# Side-chain recognition between a minibinder and a YbjN domain

The target, from an Actinomycetes YbjN domain-containing protein: MRVEAFVCRKPDENREDVYRFLLRRNRRLYGVAYTLDNVGDIYLVGQMALSAVDADEVDRVLGQVLEVVDSDFNALLELGFRSSIQREWQWRLSRGESLQNLQAFAHLRPTTMQSAQRDEKELGG

The starting design, an 80-residue minibinder: RRPFPSAEEIVEAYERGERLEGPVRVSRSRSGDELDVNLDGIVLSDNPIFESALEGDAFFLSLLSPAAQEAVRRLAAWLR

Folding the sequences together gives this model.
Amino acid sequence: MRVEAFVCRKPDENREDVYRFLLRRNRRLYGVAYTLDNVGDIYLVGQMALSAVDADEVDRVLGQVLEVVDSDFNALLELGFRSSIQREWQWRLSRGESLQNLQAFAHLRPTTMQSAQRDEKELGG
Amino acid sequence: RRPFPSAEEIVEAYERGERLEGPVRVSRSRSGDELDVNLDGIVLSDNPIFESALEGDAFFLSLLSPAAQEAVRRLAAWLR
Repeated sequence: MRVEAFVCRKPDENREDVYRFLLRRNRRLYGVAYTLDNVGDIYLVGQMALSAVDADEVDRVLGQVLEVVDSDFNALLELGFRSSIQREWQWRLSRGESLQNLQAFAHLRPTTMQSAQRDEKELGG
Repeated sequence: RRPFPSAEEIVEAYERGERLEGPVRVSRSRSGDELDVNLDGIVLSDNPIFESALEGDAFFLSLLSPAAQEAVRRLAAWLR
């Protein structure tokens, strides 16, 4: 059985730090590993012999994929897309858009944007 | 509403020679001795950023490859 799960596209920046994170994370994964495809997109890939496959093993591997993506996605985005996230903070603040889905990156909110934003205070979401 | 196939459903589909369609795709290899499970890890995630992409947030969609954007659009259509 081959499992292949897409995680995120090729990082725009900080690729050395992203790939170091992936390699270090791989040491603690069960049944899958972070890898790159031909264009540098990030995947989780695992293989097991079909003779070893049963519902419990499939469930364990899929559960690992879900947990890993849920725990690592924000860190990967922050490392690989920091400038884009910072520009998005700036853009939404300037336009009064909702900030709710950027709260995971609140520490990337522009600190020089002390100008009043209609949305909230600079720390509000 | 967004049930991913259970491990039992995946194994049963393989044993019956069936395809599972939807946010998780399951198929046999051409040799018939392997089960290919193609998952979009973002599709399986409960991460709030992924939920924003499902709702059509252009910024978070832009962080995905074109293939992954298409997968998100298919999932959004499937969930309706």

The site combines a strand with a helical surface. Binder L35, V37 and L39 form backbone hydrogen bonds with R2 and E4 of the target strand. The binder's first helix rests on target L50, A55, V58 and D59, while its middle helices reach from target L66 to F105.

All structures and binding outcomes here come from computation rather than measurement. Each trial mutates the best design so far, called the template, and is compared with it.

## 1. E8M, D57Q and F59R

With E8M, D57Q and F59R, predicted binding is greatly reduced. In the template, E8 touches target A55, loop residue D57 forms a salt bridge with target R92 and a hydrogen bond with N101, and F59 lies against target S84, I85 and E88. The variant cannot be placed reliably. Losing both a charge pair and an aromatic contact is a plausible cause, and the starting design remains the template.

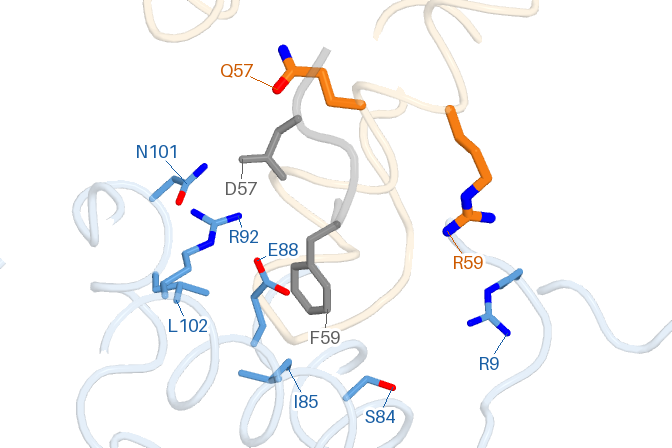
F59R and D57Q overlaid on the earlier pose, with old side chains gray, new ones orange and target residues, including I85, E88 and R92, blue. Only one of the repeated predictions is pictured each time, with dashes for its possible hydrogen bonds; a bond that most other predictions lack is treated as absent in the text.

## 2. N38I, S45H and D46I

N38I, S45H and D46I leave predicted binding essentially unchanged and are not kept. Binder position 38 only grazes target E4 with either side chain. In helix 2, H45 gives up serine's hydrogen bond to target D70, while I46 settles against target L66 and D70. Binder I42 and V43 also gain contacts with target L66 and V69, so new nonpolar packing may offset the lost bond.

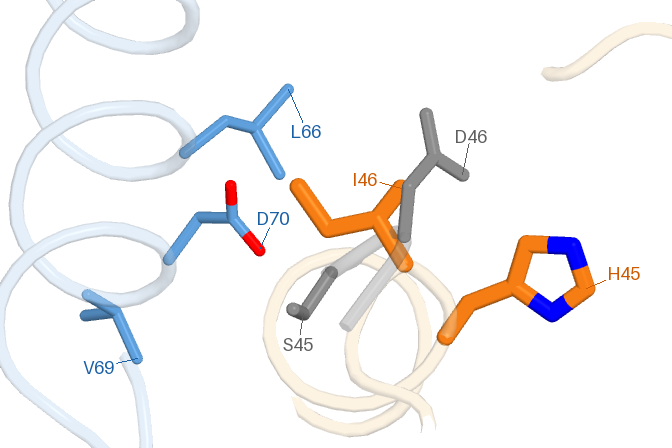
D46I and S45H beside target L66, V69 and D70.

## 3. Y14F, S45R and D46I

The modelled interaction gets stronger with Y14F, S45R and D46I, and this variant becomes the template. F14 keeps tyrosine's contact with target L50. Binder positions 45 and 47 lose hydrogen bonds to target D70 and N74, but I46 and I42 now meet target L66, L39 reaches target V65, and V43 reaches target V69.

Replacing an aspartate near the acidic target D70 with a hydrocarbon makes chemical sense. Yet trial 2 also contains D46I, so the accompanying mutations evidently matter too.

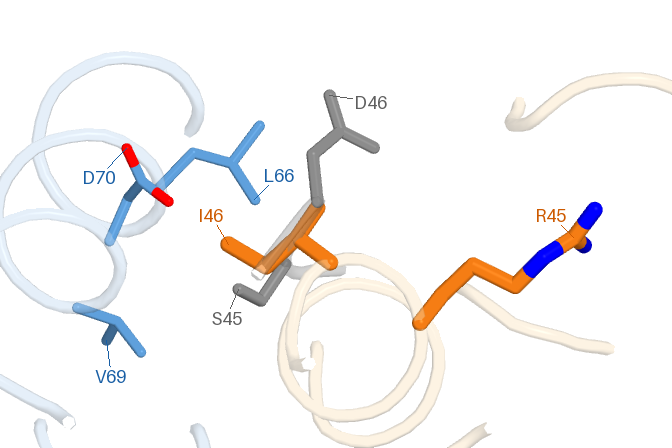
D46I and S45R beside target L66, V69 and D70.

## 4. F59L and L64F

The variant carrying F59L and L64F scores far below the template, and its binding geometry is uncertain. Before mutation, F59 in helix 4 covers target S84, I85 and E88, while loop residue L64 only brushes target F6 and R9. Both positions stay hydrophobic, which suggests a problem of shape: leucine may cover too little, or the new ring may not fit.

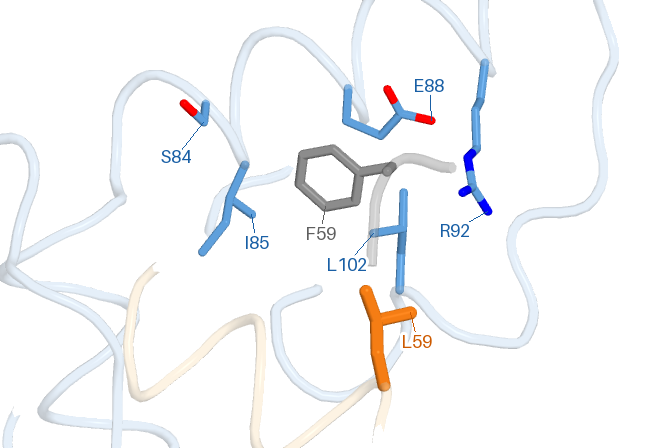
F59L overlaid on the earlier pose, near target S84, I85 and E88.

## 5. E8K, I10E and D40E

Together, E8K, I10E and D40E are predicted to destabilize the complex. In the template, E8 and I10 of helix 1 touch target A55 and V58, and D40 hydrogen-bonds to the backbone of target F6. No dependable arrangement emerges for the variant. A carboxylate facing valine is probably costly, and the longer E40 may misalign the hydrogen bond.

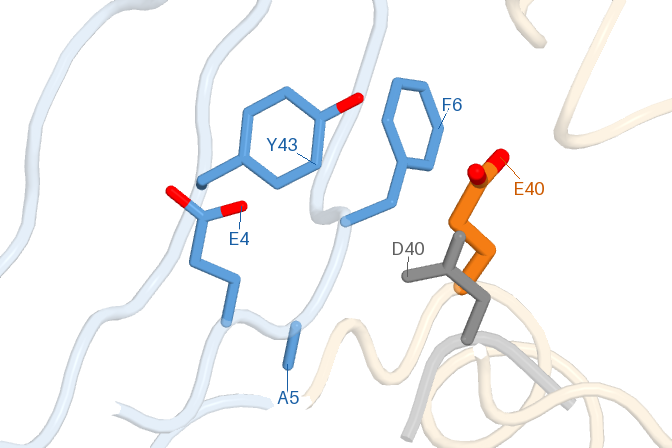
D40E with target E4, A5, F6 and Y43.

## 6. S62Q and L63W

A binder with S62Q and L63W is predicted to bind much worse. The original helix 4 residues supply a backbone hydrogen bond to target R9 and packing against target F81, respectively. The new contacts cannot be assigned with confidence, but tryptophan may be too bulky for the space leucine occupies.

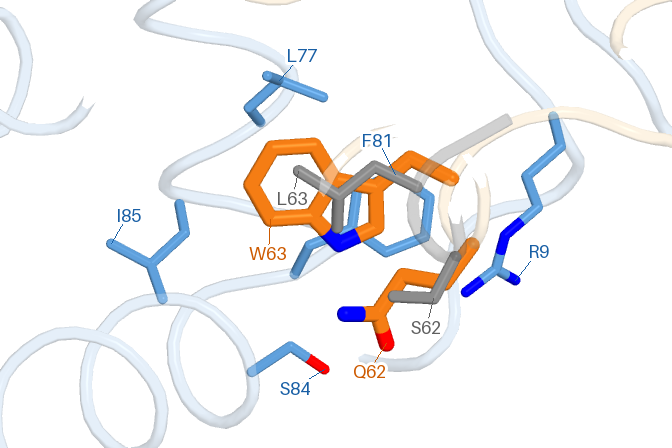
L63W and S62Q near target R9, L77 and F81.

## 7. D33L and I49W

D33L and I49W make the modelled interaction far weaker. Loop residue D33 has only marginal contact with target L50, whereas I49 in helix 3 sits against target F73 and L77. Crowding by W49 is therefore a reasonable suspicion, although the mutations are not separated and the variant has no trustworthy placement.

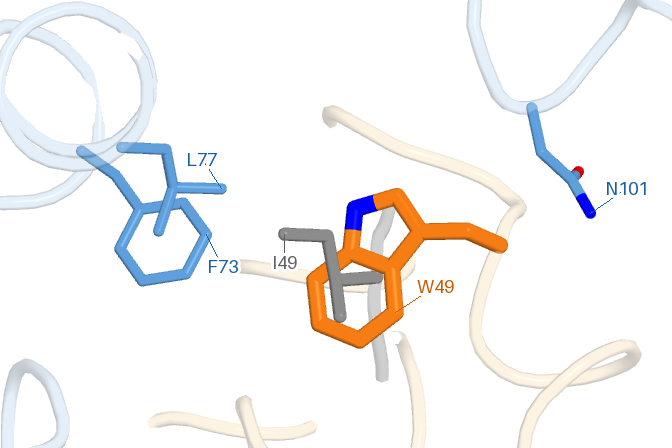
I49W with target F73, L77 and N101.

## 8. V43I and L63R

Predicted binding is reduced by V43I and L63R. I43 retains the contact with target V69 and adds target A5. R63 still touches target F81 and gains packing with target L77, hydrogen bonds with target S84 and the R9 backbone, and a salt bridge with target E122. However, it also brings its positive charge close to that of R9. Repulsion and the cost of stripping water from arginine may outweigh the added contacts.

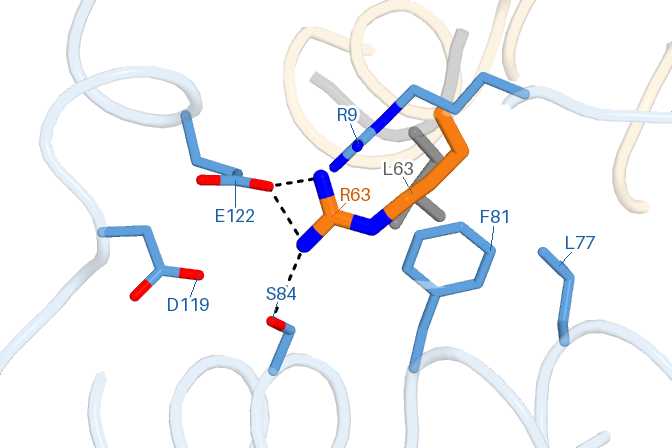
L63R among target R9, L77, F81, S84 and E122.

## 9. D33R and A53W

With D33R and A53W, predicted binding is greatly improved, and both enter the template. R33, like the aspartate it replaces, scarcely reaches target L50. In helix 3, A53 has no consistent partner, but W53 lies against target F73. Binder L64 also gains packing with target F6.

A broad indole ring covering an aromatic side chain is an attractive explanation, although the charge reversal at binder position 33 may contribute as well.

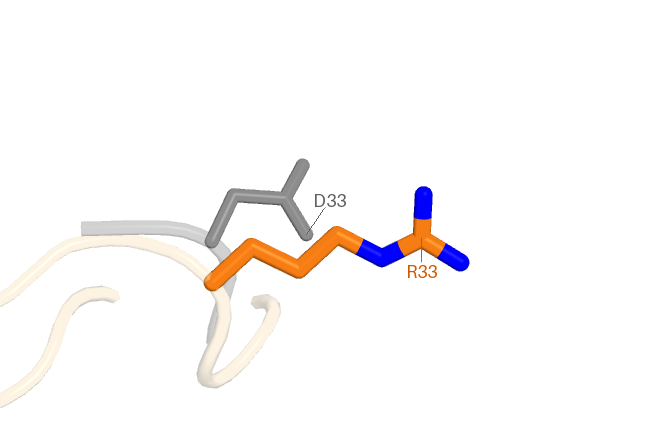
D33R, with no target residue near enough to be drawn.

## 10. I42W and N47I

The combination of I42W and N47I scores below the new template. The original residues touch target L66 and F73, respectively. In the variant the binder moves: W42 pairs its backbone with target R2, I47 only skims target F6, and binder L35 and V37 lose their hold on target M1. New contacts elsewhere, including binder V26 with target L62, apparently do not compensate for the disturbed strand pairing.

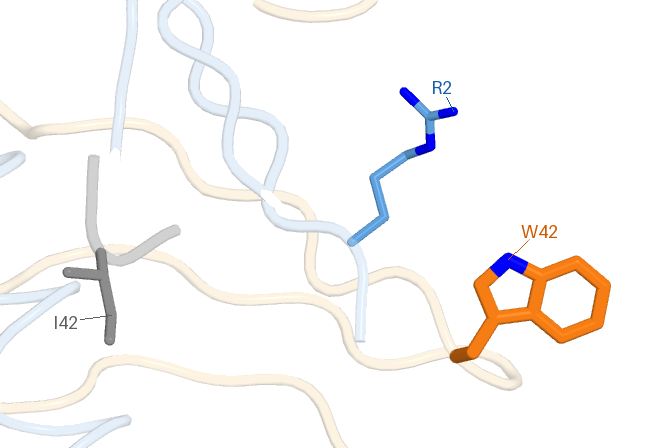
I42W near target R2, with the old binder overlaid on the new pose.

## 11. L39F and I49V

L39F and I49V are predicted to destabilize the complex severely. Template L39, in the loop after strand 2, nestles between V3 and A5 of the target strand and L62 and V65 of a target helix. Binder I49 touches target F73 and F105. The variant's position is unresolved, but phenylalanine may overfill the first site while valine underfills the second.

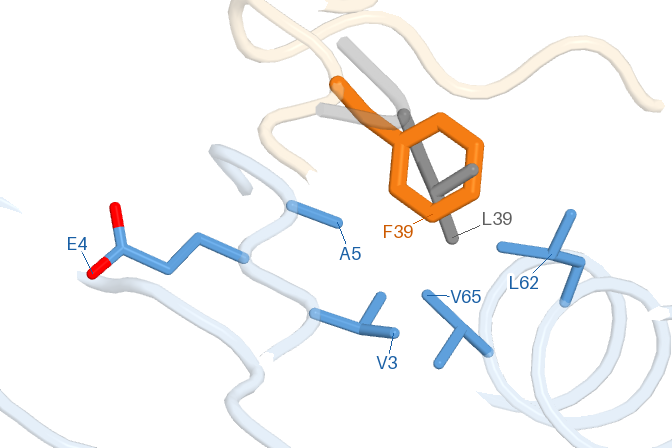
L39F among target V3, A5, L62 and V65.

## 12. F14W and D40A

The modelled interaction gets weaker with F14W and D40A. W14 preserves the helix 1 contact with target L50. A40, lacking a carboxylate, loses the hydrogen bond to the target F6 backbone and makes only glancing contact with target E4, A5 and F6. That loss offers the clearest explanation, though a cost from the larger W14 cannot be excluded.

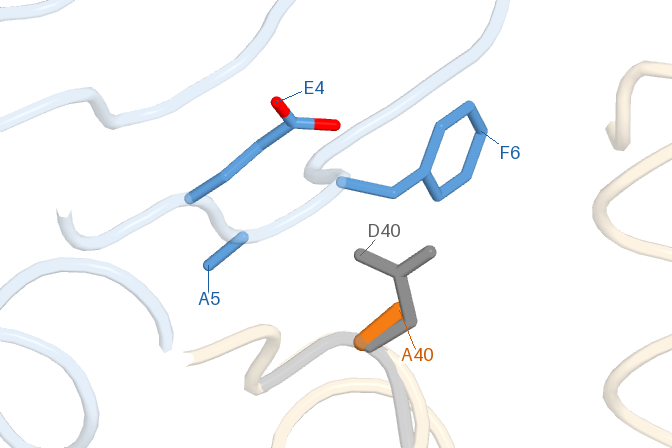
D40A beside target E4, A5 and F6.

## 13. R2S, E8R and I42D

Mutations R2S, E8R and I42D sharply reduce predicted binding. Binder position 2 has no lasting target contact in either form, and R8 largely withdraws from target A55. D42 abandons isoleucine's contact with target L66 and pairs its backbone with target R2 as the binder shifts. Binder L39 loses target V65, and D40 loses target F6.

Similar displacement accompanies tryptophan in trial 10, suggesting that binder position 42 suits a moderately sized nonpolar group.

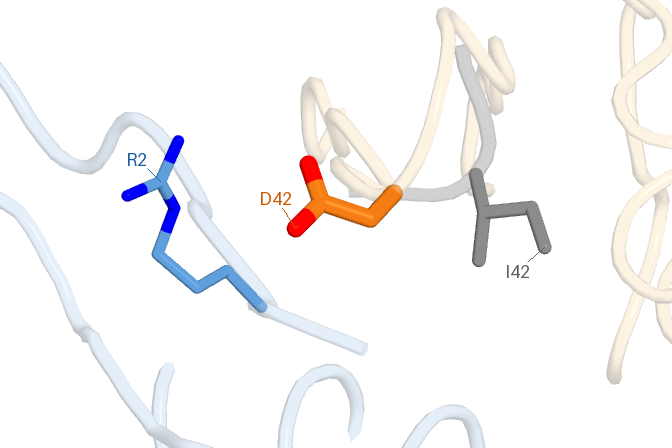
I42D near target R2, with the old binder overlaid on the new pose.

## 14. A7K, N47E and L63Q

The design bearing A7K, N47E and L63Q scores far below the template and finds no well-defined orientation. Template A7 fits against target A55, V58 and D59, while N47 and L63 meet target F73 and F81. Lysine may be too long for the close approach of helix 1, and added charge or polarity probably suits the two aromatic partners poorly.

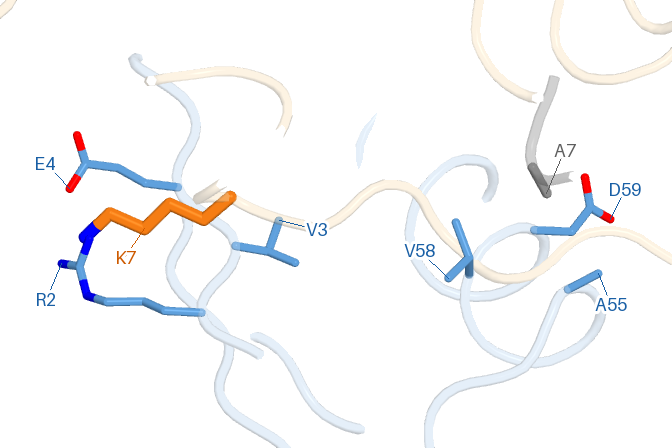
A7K overlaid on the earlier pose, near target A55, V58 and D59.

## 15. L39N and S52K

With L39N and S52K, the design is predicted to bind far worse. N39 leaves leucine's nonpolar pocket and hydrogen-bonds to the backbone of target M1. In helix 3, K52 exchanges serine's hydrogen bond to target N101 for contact with target F73. The binder is repositioned, and its L35 no longer pairs with target R2, consistent with the two original residues helping to hold the alignment.

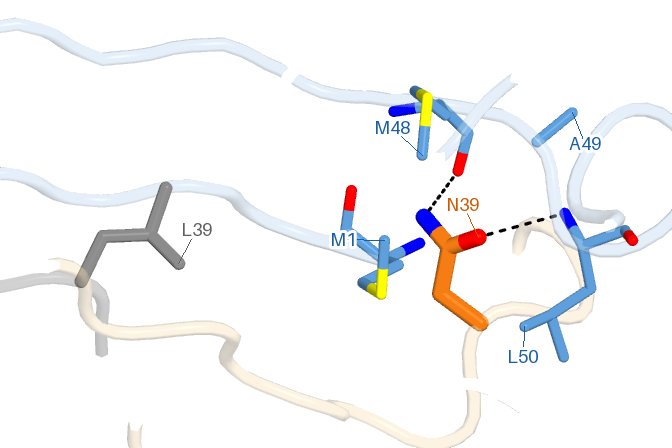
L39N near target M1 and L50, with the old binder overlaid on the new pose.

## 16. D36K and L39V

Predicted binding falls steeply with D36K and L39V, and the template is retained. Strand residue D36 makes little contact with target R2, but lysine there could repel that arginine. Valine may be too short to span target V3, A5, L62 and V65 as leucine does. Without a reliable model of the variant complex, both explanations remain tentative.

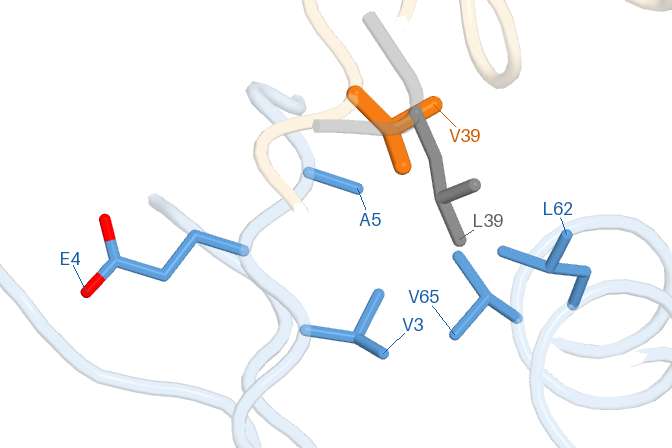
L39V among target V3, A5, L62 and V65.

## What the target asks of a binder

The best design comes from trial 9. It carries Y14F, D33R, S45R, D46I and A53W, has a confidently modelled interface, and is predicted to bind far better than the starting design.

Its sequence: RRPFPSAEEIVEAFERGERLEGPVRVSRSRSGRELDVNLDGIVLRINPIFESWLEGDAFFLSLLSPAAQEAVRRLAAWLR

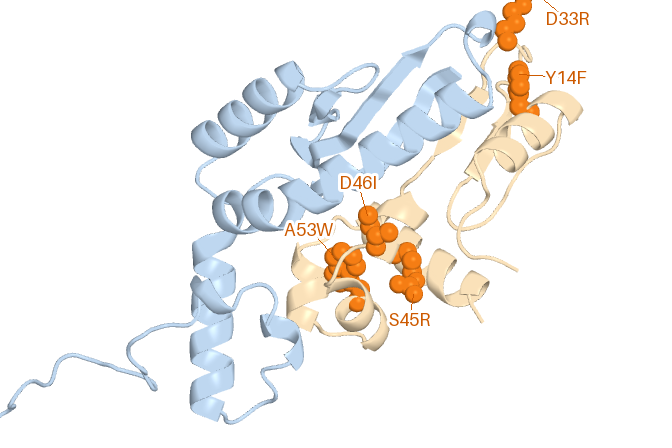
The whole final complex, with the target pale blue, the binder pale orange and side chains that differ from the start as orange spheres.

The predictions favor a binder that pairs with the target strand through L35, V37 and L39, with D40 bonding to the target F6 backbone. Leucine appears best matched at binder position 39, since variants with larger, smaller and polar replacements all score far lower.

Against the target helices, they favor nonpolar groups of fitted size: small A7 and hydrophobic I10 and F14 in helix 1, aliphatic I42, V43 and I46 facing target L66 and V69, I49 and W53 around target F73, aromatic F59 at target I85, and L63 at target F81. Binder S52 and D57 provide polar links to target N101 and R92.

The predictions disfavor charge or polarity at the nonpolar positions, extra bulk where packing already exists, and a cation beside target R9. Added size seems most useful where it creates a missing contact, as at binder position 53. Because every trial combines mutations, these preferences for individual positions remain inferences.